Substitutions in a nanobody against Pneumocystis TFB5

The target was general transcription and DNA repair factor IIH subunit TFB5 from Pneumocystis.

Target sequence: MPRATKGVLIECDPTVKQIILNLDNQTHDIVLEDLDERLLVHSQQLDRIRLELDRVLEENSFNSLPAFS

Starting nanobody, numbered sequentially rather than by an antibody scheme: EVQLVESGGGLVQPGGSLRLSCAASGFTFNRRISIGWVRRAPGKGEELVARDYGVGLITSYADSVKGRFTISADISKNTAYLQMNSLRVEDTAVYYCARSAGRFGDDIDDFDYWGQGTLVTVSS

The two are predicted to dock like this:
């Protein structure tokens, strides 16, 4: 397989998976393949995924982990 | 100063289990820190076998260890773990814990701090 398109196979719970899928729905440039229990994503998009998770989990959480400094 | 100290390596028979620990100091685990386990076997390159992208929110594993290895962390102890089950002779390697902050690619070159390694030998 050519290395021009790098994918990372990730595991996450359903809530995190839905956040990633919602982000991907805007531009269709994050998710390469949805494999039910795993998600294949573009490796260059991992930072974008992390930033979105920080945004969503911090904004919508009442009983989440404490904020990290 | 940032330090990572691995422990838990040793000699185990095929089919056995080990849990590796990676005690961190000089920083605290949080959602912006990625932790990885990289192994190096004699005569082979480095292989990223497991990565945790933010205190368990997202994990990834190499195909060679799928279903057998589990990465985890205990934030209260500032320690990451690699649970290795169903070990095989080909899992024999020095296992390194490594950290990345600021970049979350899948490249081993993204790691900025490395431990000294712990040897795992799987032999009958």
């Amino acid at each position: 397989m050519p290395r021009a398109t790098k994918g990372v196979l990730i595991e996450c719970d359903p809530t995190v998976k839905q956040i990633i899928l919602n982000l991907d729905n805007q531009t269709h440039d994050i998710v390469l393949e949805d494999l039910d229990e795993r998600l294949l994503v573009h490796s260059q998009q991992l930072d974008r995924i992390r930033l979105e998770l920080d945004r969503v989990l911090e904004e919508n959480s009442f009983n989440s982990l404490p904020a990290f400094s | 100063e940032v330090q990572l100290v691995e422990s838990g390596g040793g000699l185990v028979q095929p089919g056995g289990s080990l849990r590796l620990s990676c005690a961190a100091s000089g920083f605290t685990f949080n959602r912006r820190i990625s932790i990885g386990w990289v192994r190096r076997a004699p005569g082979k390159g480095e292989e990223l076998v497991a990565r945790d992208y933010g205190v368990g929110l997202i994990t990834s594993y190499a195909d060679s260890v799928k279903g057998r290895f589990t990465i985890s962390a205990d934030i209260s102890k500032n320690t990451a773990y690699l649970q290795m089950n169903s070990l095989r002779v080909e899992d024999t390697a020095v296992y390194y814990c490594a950290r990345s902050a600021g970049r979350f690619g899948d490249d081993i070159d993204d790691f900025d701090y490395w431990g000294q390694g712990t040897l795992v030998t799987v032999s009958s």

All structures and binding effects described here were predicted by computation, and none was measured.

The first mutant of the starting template was R32L/I58Y. Binder R32, in CDR1, formed a salt bridge with target D54 near the like-charged target R50, while binder I58, in CDR2, rested against target I10 and L53. The pair ranked worse. It could not be placed reliably on the target, and either a lost salt bridge or an oversized ring at 58 might have been responsible.

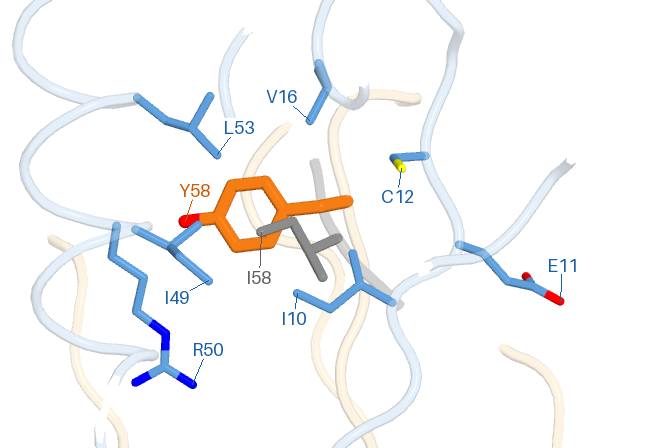
I58Y near target I10, V16 and L53, with the old side chain in gray, the new one in orange and target residues in blue. Only one of the repeated predictions is pictured each time, with dashes for its possible hydrogen bonds; the text goes by what most predictions agree on, which may be fewer bonds.

D110Y replaced a CDR3 aspartate that had no lasting contact with the target. The ranking was essentially unchanged, and the template was kept. Tyrosine found no partner either, probably because the position lay too far from the target.

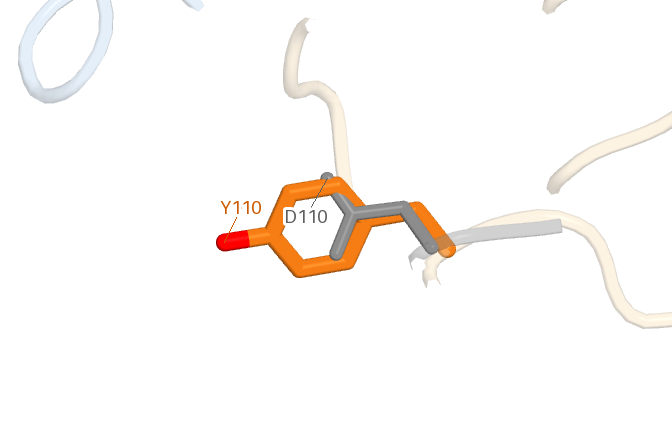
D110Y, with no target residue near enough to be drawn.

R31E reversed the charge of a CDR1 residue that lay against target F68. It was predicted to weaken binding, and no dependable pose emerged. Repulsion from nearby target D54 was a possible cause.

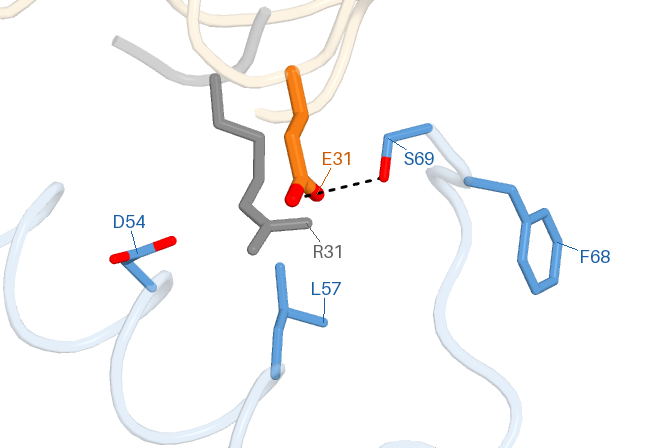
R31E with target D54, L57, F68 and S69.

In CDR2, Y53R exchanged a tyrosine with no consistent target contact for arginine. This mutant ranked lower, and its placement was uncertain. The contacts did not explain the loss, although a positive charge might have been unwelcome near target L46 and R50.

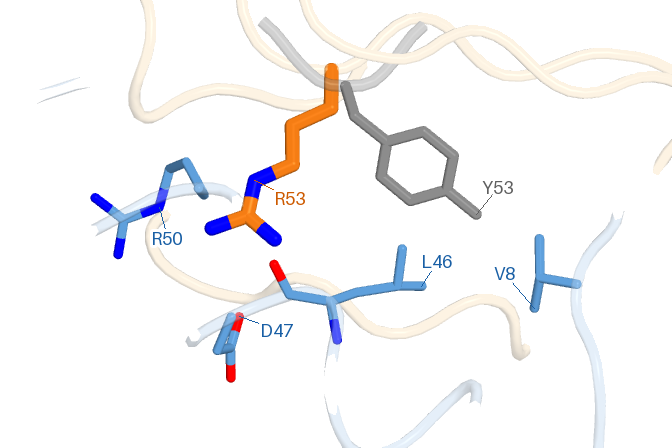
Y53R laid onto the template's pose, beside target V8, L46, D47 and R50.

V55L lengthened another CDR2 side chain that had no regular partner on the target. Predicted binding stayed about level, so valine was retained. Leucine likewise made no steady contact, suggesting that its extra carbon had little to pack against.

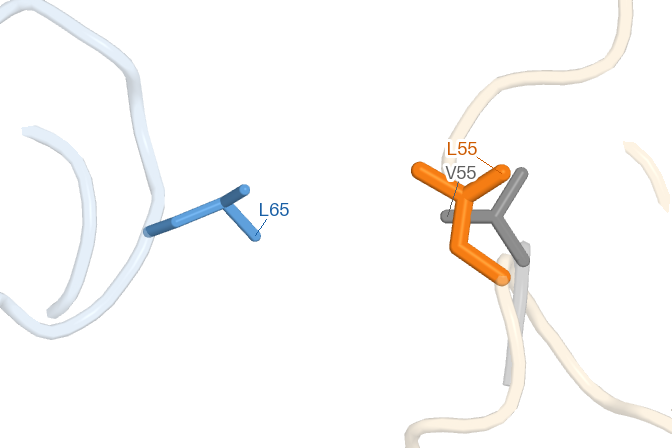
V55L and target L65.

R32F/D106R altered two salt-bridging residues: binder R32, paired with target D54, and binder D106 in CDR3, paired with target K6. The modelled interaction got weaker, with no trustworthy pose. Neither new side chain could have preserved its bridge, and arginine might have repelled K6, but the two effects could not be separated.

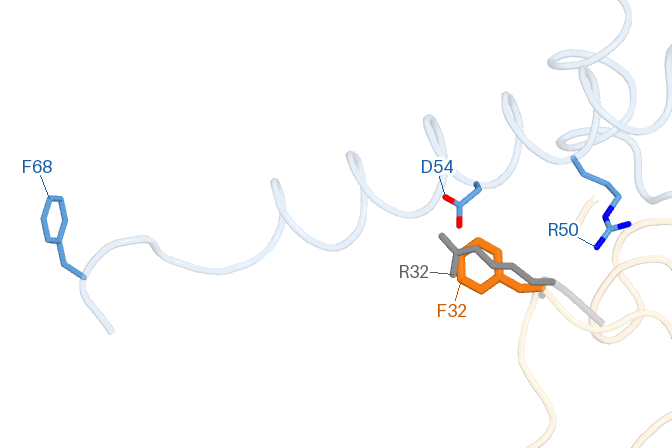
The R32F substitution with target R50, D54 and F68.

D106E kept the negative charge facing target K6 and extended it by one carbon. It ranked about the same and was not adopted. Glutamate preserved the salt bridge and also touched target S43, which suggested that charge mattered more here than exact length.

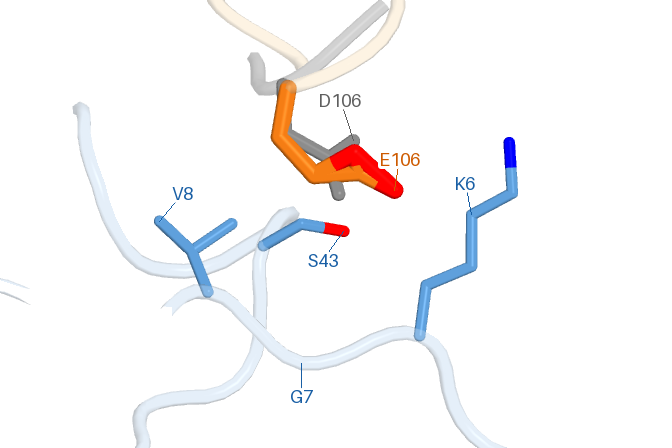
D106E beside target K6, G7, V8 and S43.

F104W enlarged a CDR3 ring that sat against target L46 and R50, at a position whose backbone hydrogen-bonded to target D47. The substitution was predicted to strengthen binding, and this mutant became the template. Tryptophan kept those contacts and also reached target I49 and L53. Its broader indole ring probably covered more of the nonpolar face of this helix.

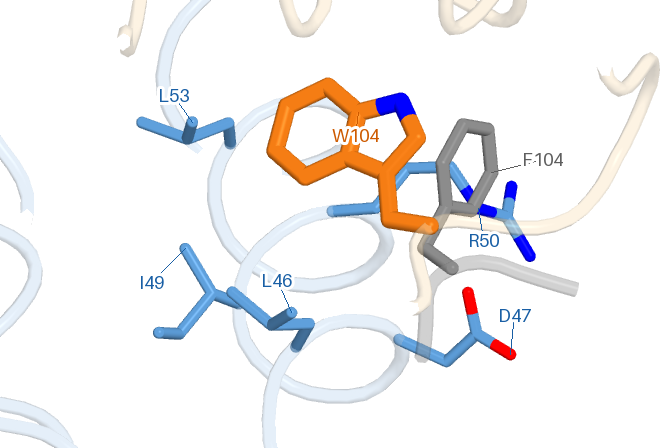
F104W with target L46, D47, I49, R50 and L53.

On the W104 template, V55F put an aromatic ring in place of the CDR2 valine, which still lacked a stable target contact. The mutant ranked worse and gave no reliable pose. Since leucine had been tolerated earlier, the larger, rigid ring may have crowded its surroundings, though no contact showed this.

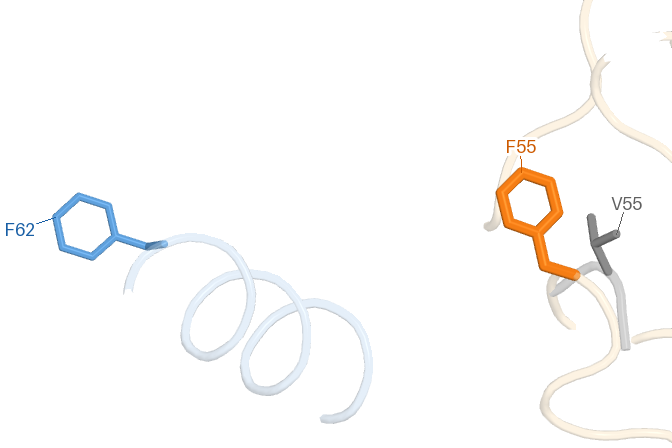
V55F and target F62.

I58Y was next tried alone, replacing an isoleucine nestled among target I10, V16 and L53. It was predicted to impair binding severely. No convincing arrangement of the complex was found, but this aliphatic patch plausibly had too little room for a ring and no partner for its hydroxyl.

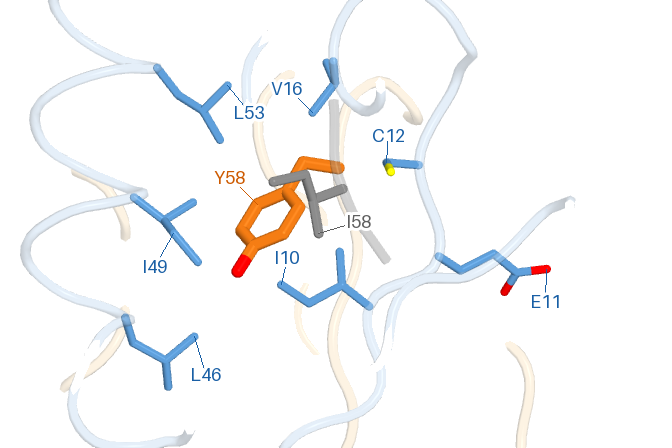
I58Y among target I10, V16, I49 and L53.

R31I/A101E combined substitutions in CDR1 and CDR3. In the current template, binder R31 formed a salt bridge with target D54 and touched target F62, while binder A101 had no steady partner. The mutant ranked higher, and both substitutions were carried forward. I31 packed against target L53 and D54, whereas E101 made no lasting contact. Compact nonpolar packing on the helix may have outweighed the lost bridge, but neither substitution was tested alone, so the credit could not be assigned.

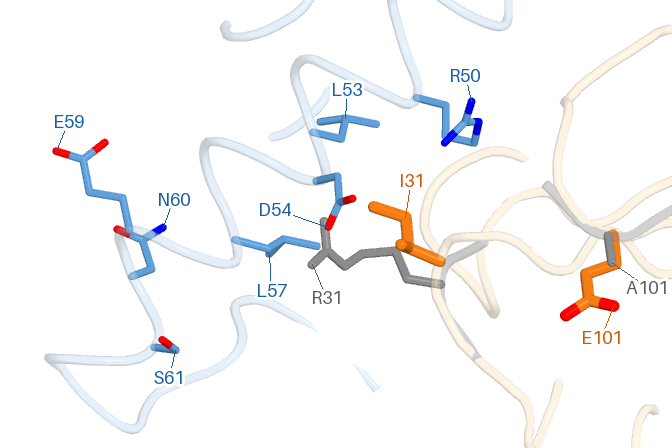
R31I/A101E with target residues including R50, L53, D54 and L57.

I31L/R103A changed the new isoleucine, which lay on target L53 and D54, and a CDR3 arginine that leaned on target D47. The modelled interaction became much weaker. L31 touched target L53 and L57 but no longer D54, and A103 only grazed target D47 and R50. Either the altered branching at 31 or the loss of packing at 103 could have contributed.

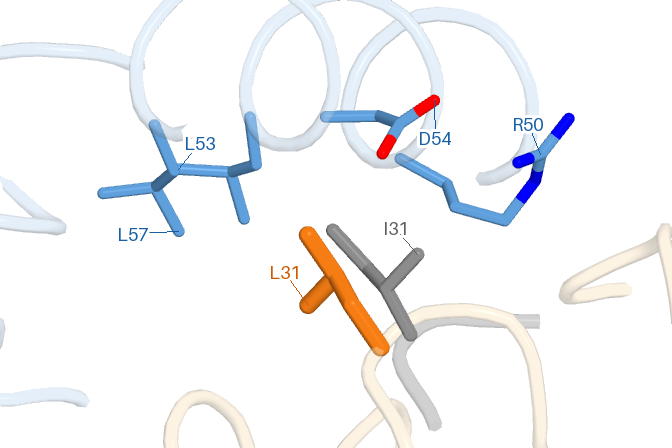
The I31L substitution with target R50, L53, D54 and L57.

In I58M/R103S, the binder residues replaced were the isoleucine against target I10, V16 and L53 and the arginine against target D47. The ranking hardly moved, and the template stayed. M58 kept target I10 and traded V16 and L53 for I49, while S103 just brushed target D47 and R50. A flexible nonpolar chain therefore seemed acceptable at 58. R103 also appeared dispensable, casting suspicion on I31L in the previous mutant, although the two substitutions here might have offset each other.

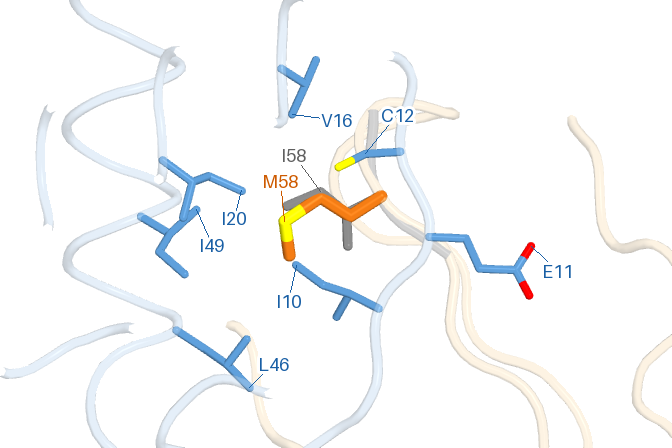
The I58M substitution among target I10, V16, I20 and I49.

I58N/T59H changed neighbours in CDR2: the isoleucine on the target's I10, V16 and L53 patch, and a threonine whose backbone hydrogen-bonded to that of target E11. The pair ranked far lower and could not be positioned with confidence. Burying a polar amide among aliphatic side chains was likely costly, though histidine may also have disturbed the backbone pairing.

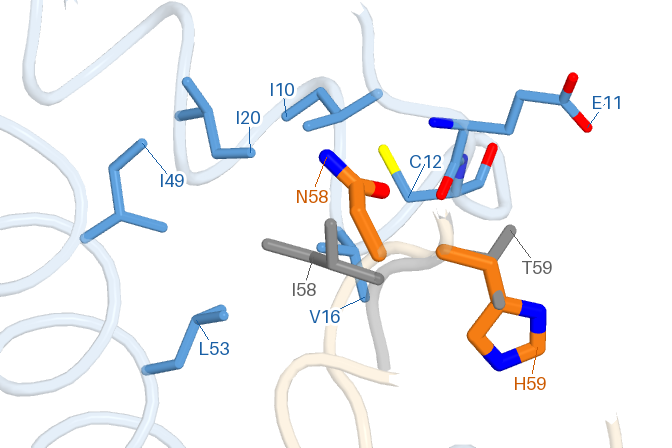
I58N/T59H laid onto the template's pose, near target I10, E11, V16 and L53.

W104Y substituted a phenol for the indole that spanned target L46, I49, R50 and L53. It was predicted to weaken binding greatly. Tyrosine kept the packing on L46 and R50 and the backbone bond to target D47, and it added a hydrogen bond to R50. However, it did not reach I49 or L53, and the backbone of binder G102 lost its own bond to R50. Phenylalanine had missed the same nonpolar residues, supporting the idea that the reach of the ring mattered most.

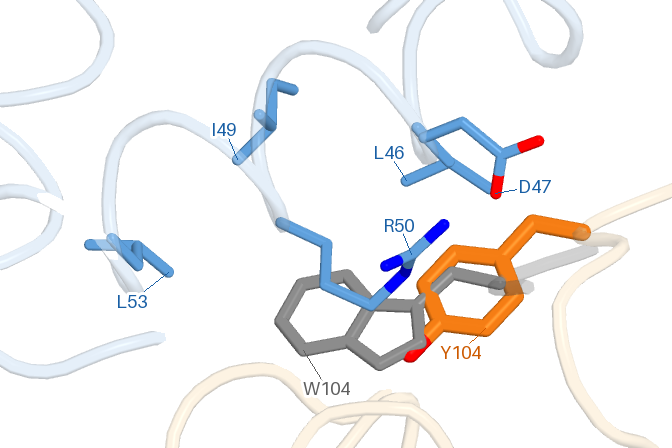
W104Y with target L46, D47, I49, R50 and L53.

T59K placed a long, charged side chain on the binder residue that paired backbone to backbone with target E11. The result ranked far worse, with no credible pose, despite the chance of an attraction to the glutamate. Threonine's branched side chain favors an extended backbone, so it may have supported the pairing better than lysine or histidine could.

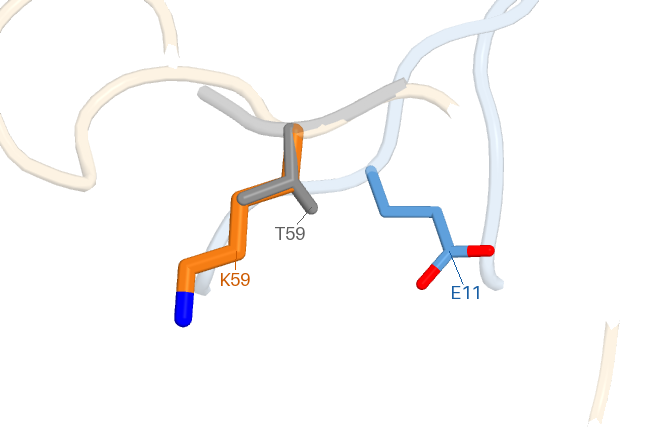
T59K laid onto the template's pose, next to target E11.

R32W/W104Y replaced binder R32, by then only in glancing contact with target R50, and the tryptophan covering target L46, I49, R50 and L53. A large impairment of binding was predicted, and the placement was too uncertain to read contacts from. W104Y alone had already been very costly, so the effect of R32W remained unknown.

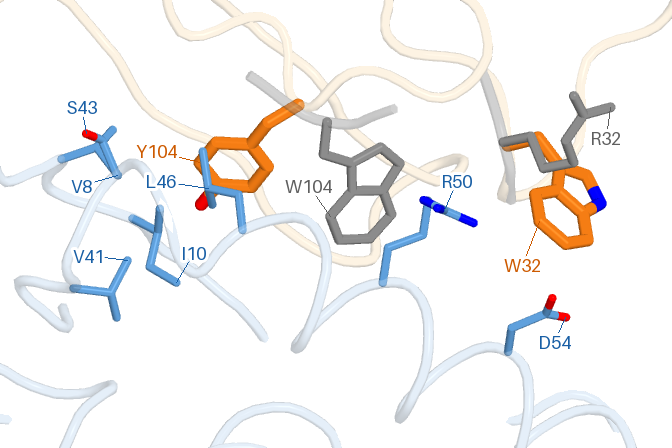
R32W/W104Y laid onto the template's pose, with target residues including L46, R50 and D54.

G105S added a small side chain to a CDR3 glycine that lightly touched target L46. This was predicted to improve binding, and the mutant became the template. Serine also only skimmed L46, so the contacts did not explain the gain. It may have made the loop beside binder W104 less flexible.

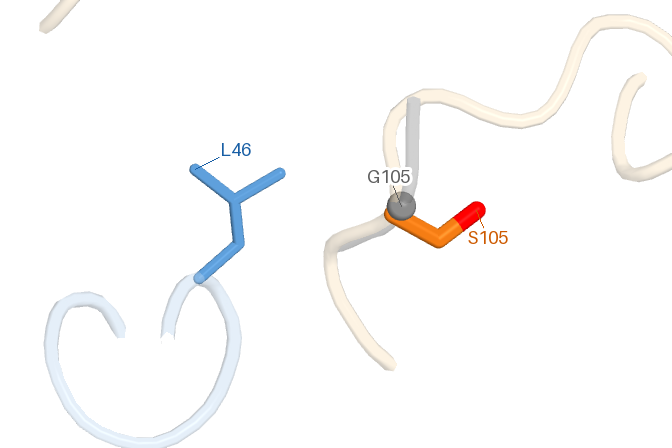
G105S and target L46.

The best design overall carried R31I/A101E/F104W/G105S. It ranked far higher than the starting nanobody, and its interface was predicted with moderate confidence.

Final sequence: EVQLVESGGGLVQPGGSLRLSCAASGFTFNIRISIGWVRRAPGKGEELVARDYGVGLITSYADSVKGRFTISADISKNTAYLQMNSLRVEDTAVYYCARSEGRWSDDIDDFDYWGQGTLVTVSS

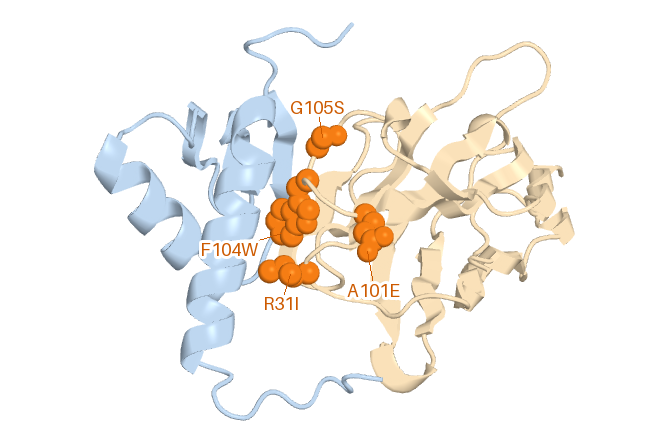
The whole final complex, with the target in pale blue, the binder in pale orange and side chains that differ from the start as orange spheres.

Taken together, the predictions favored a binder that covered the target's helical face from L46 to L57 and paired with its strand at E11. Binder positions 104, 58 and 59 appeared to carry this interface. Position 104 did best with tryptophan, the only ring tried that reached target I49 and L53. Position 58 suited a nonpolar, nonaromatic side chain against target I10, either isoleucine or possibly methionine. Position 59 did best as threonine, with its backbone bonded to target E11.

Around that core, the predictions favored serine at binder 105 and isoleucine at 31, the latter introduced only together with glutamate at 101. Either acidic residue served at 106, opposite target K6, while the substitutions tried at 55 and 110 offered no gain. The clearest choices to avoid in the binder were tyrosine at 58 or 104 and lysine at 59, followed by glutamate at 31, arginine at 53 and phenylalanine at 55. Asparagine at 58, histidine at 59, leucine at 31, alanine at 103, arginine at 106 and hydrophobic replacements for R32 were also suspect, but only on the evidence of double mutants.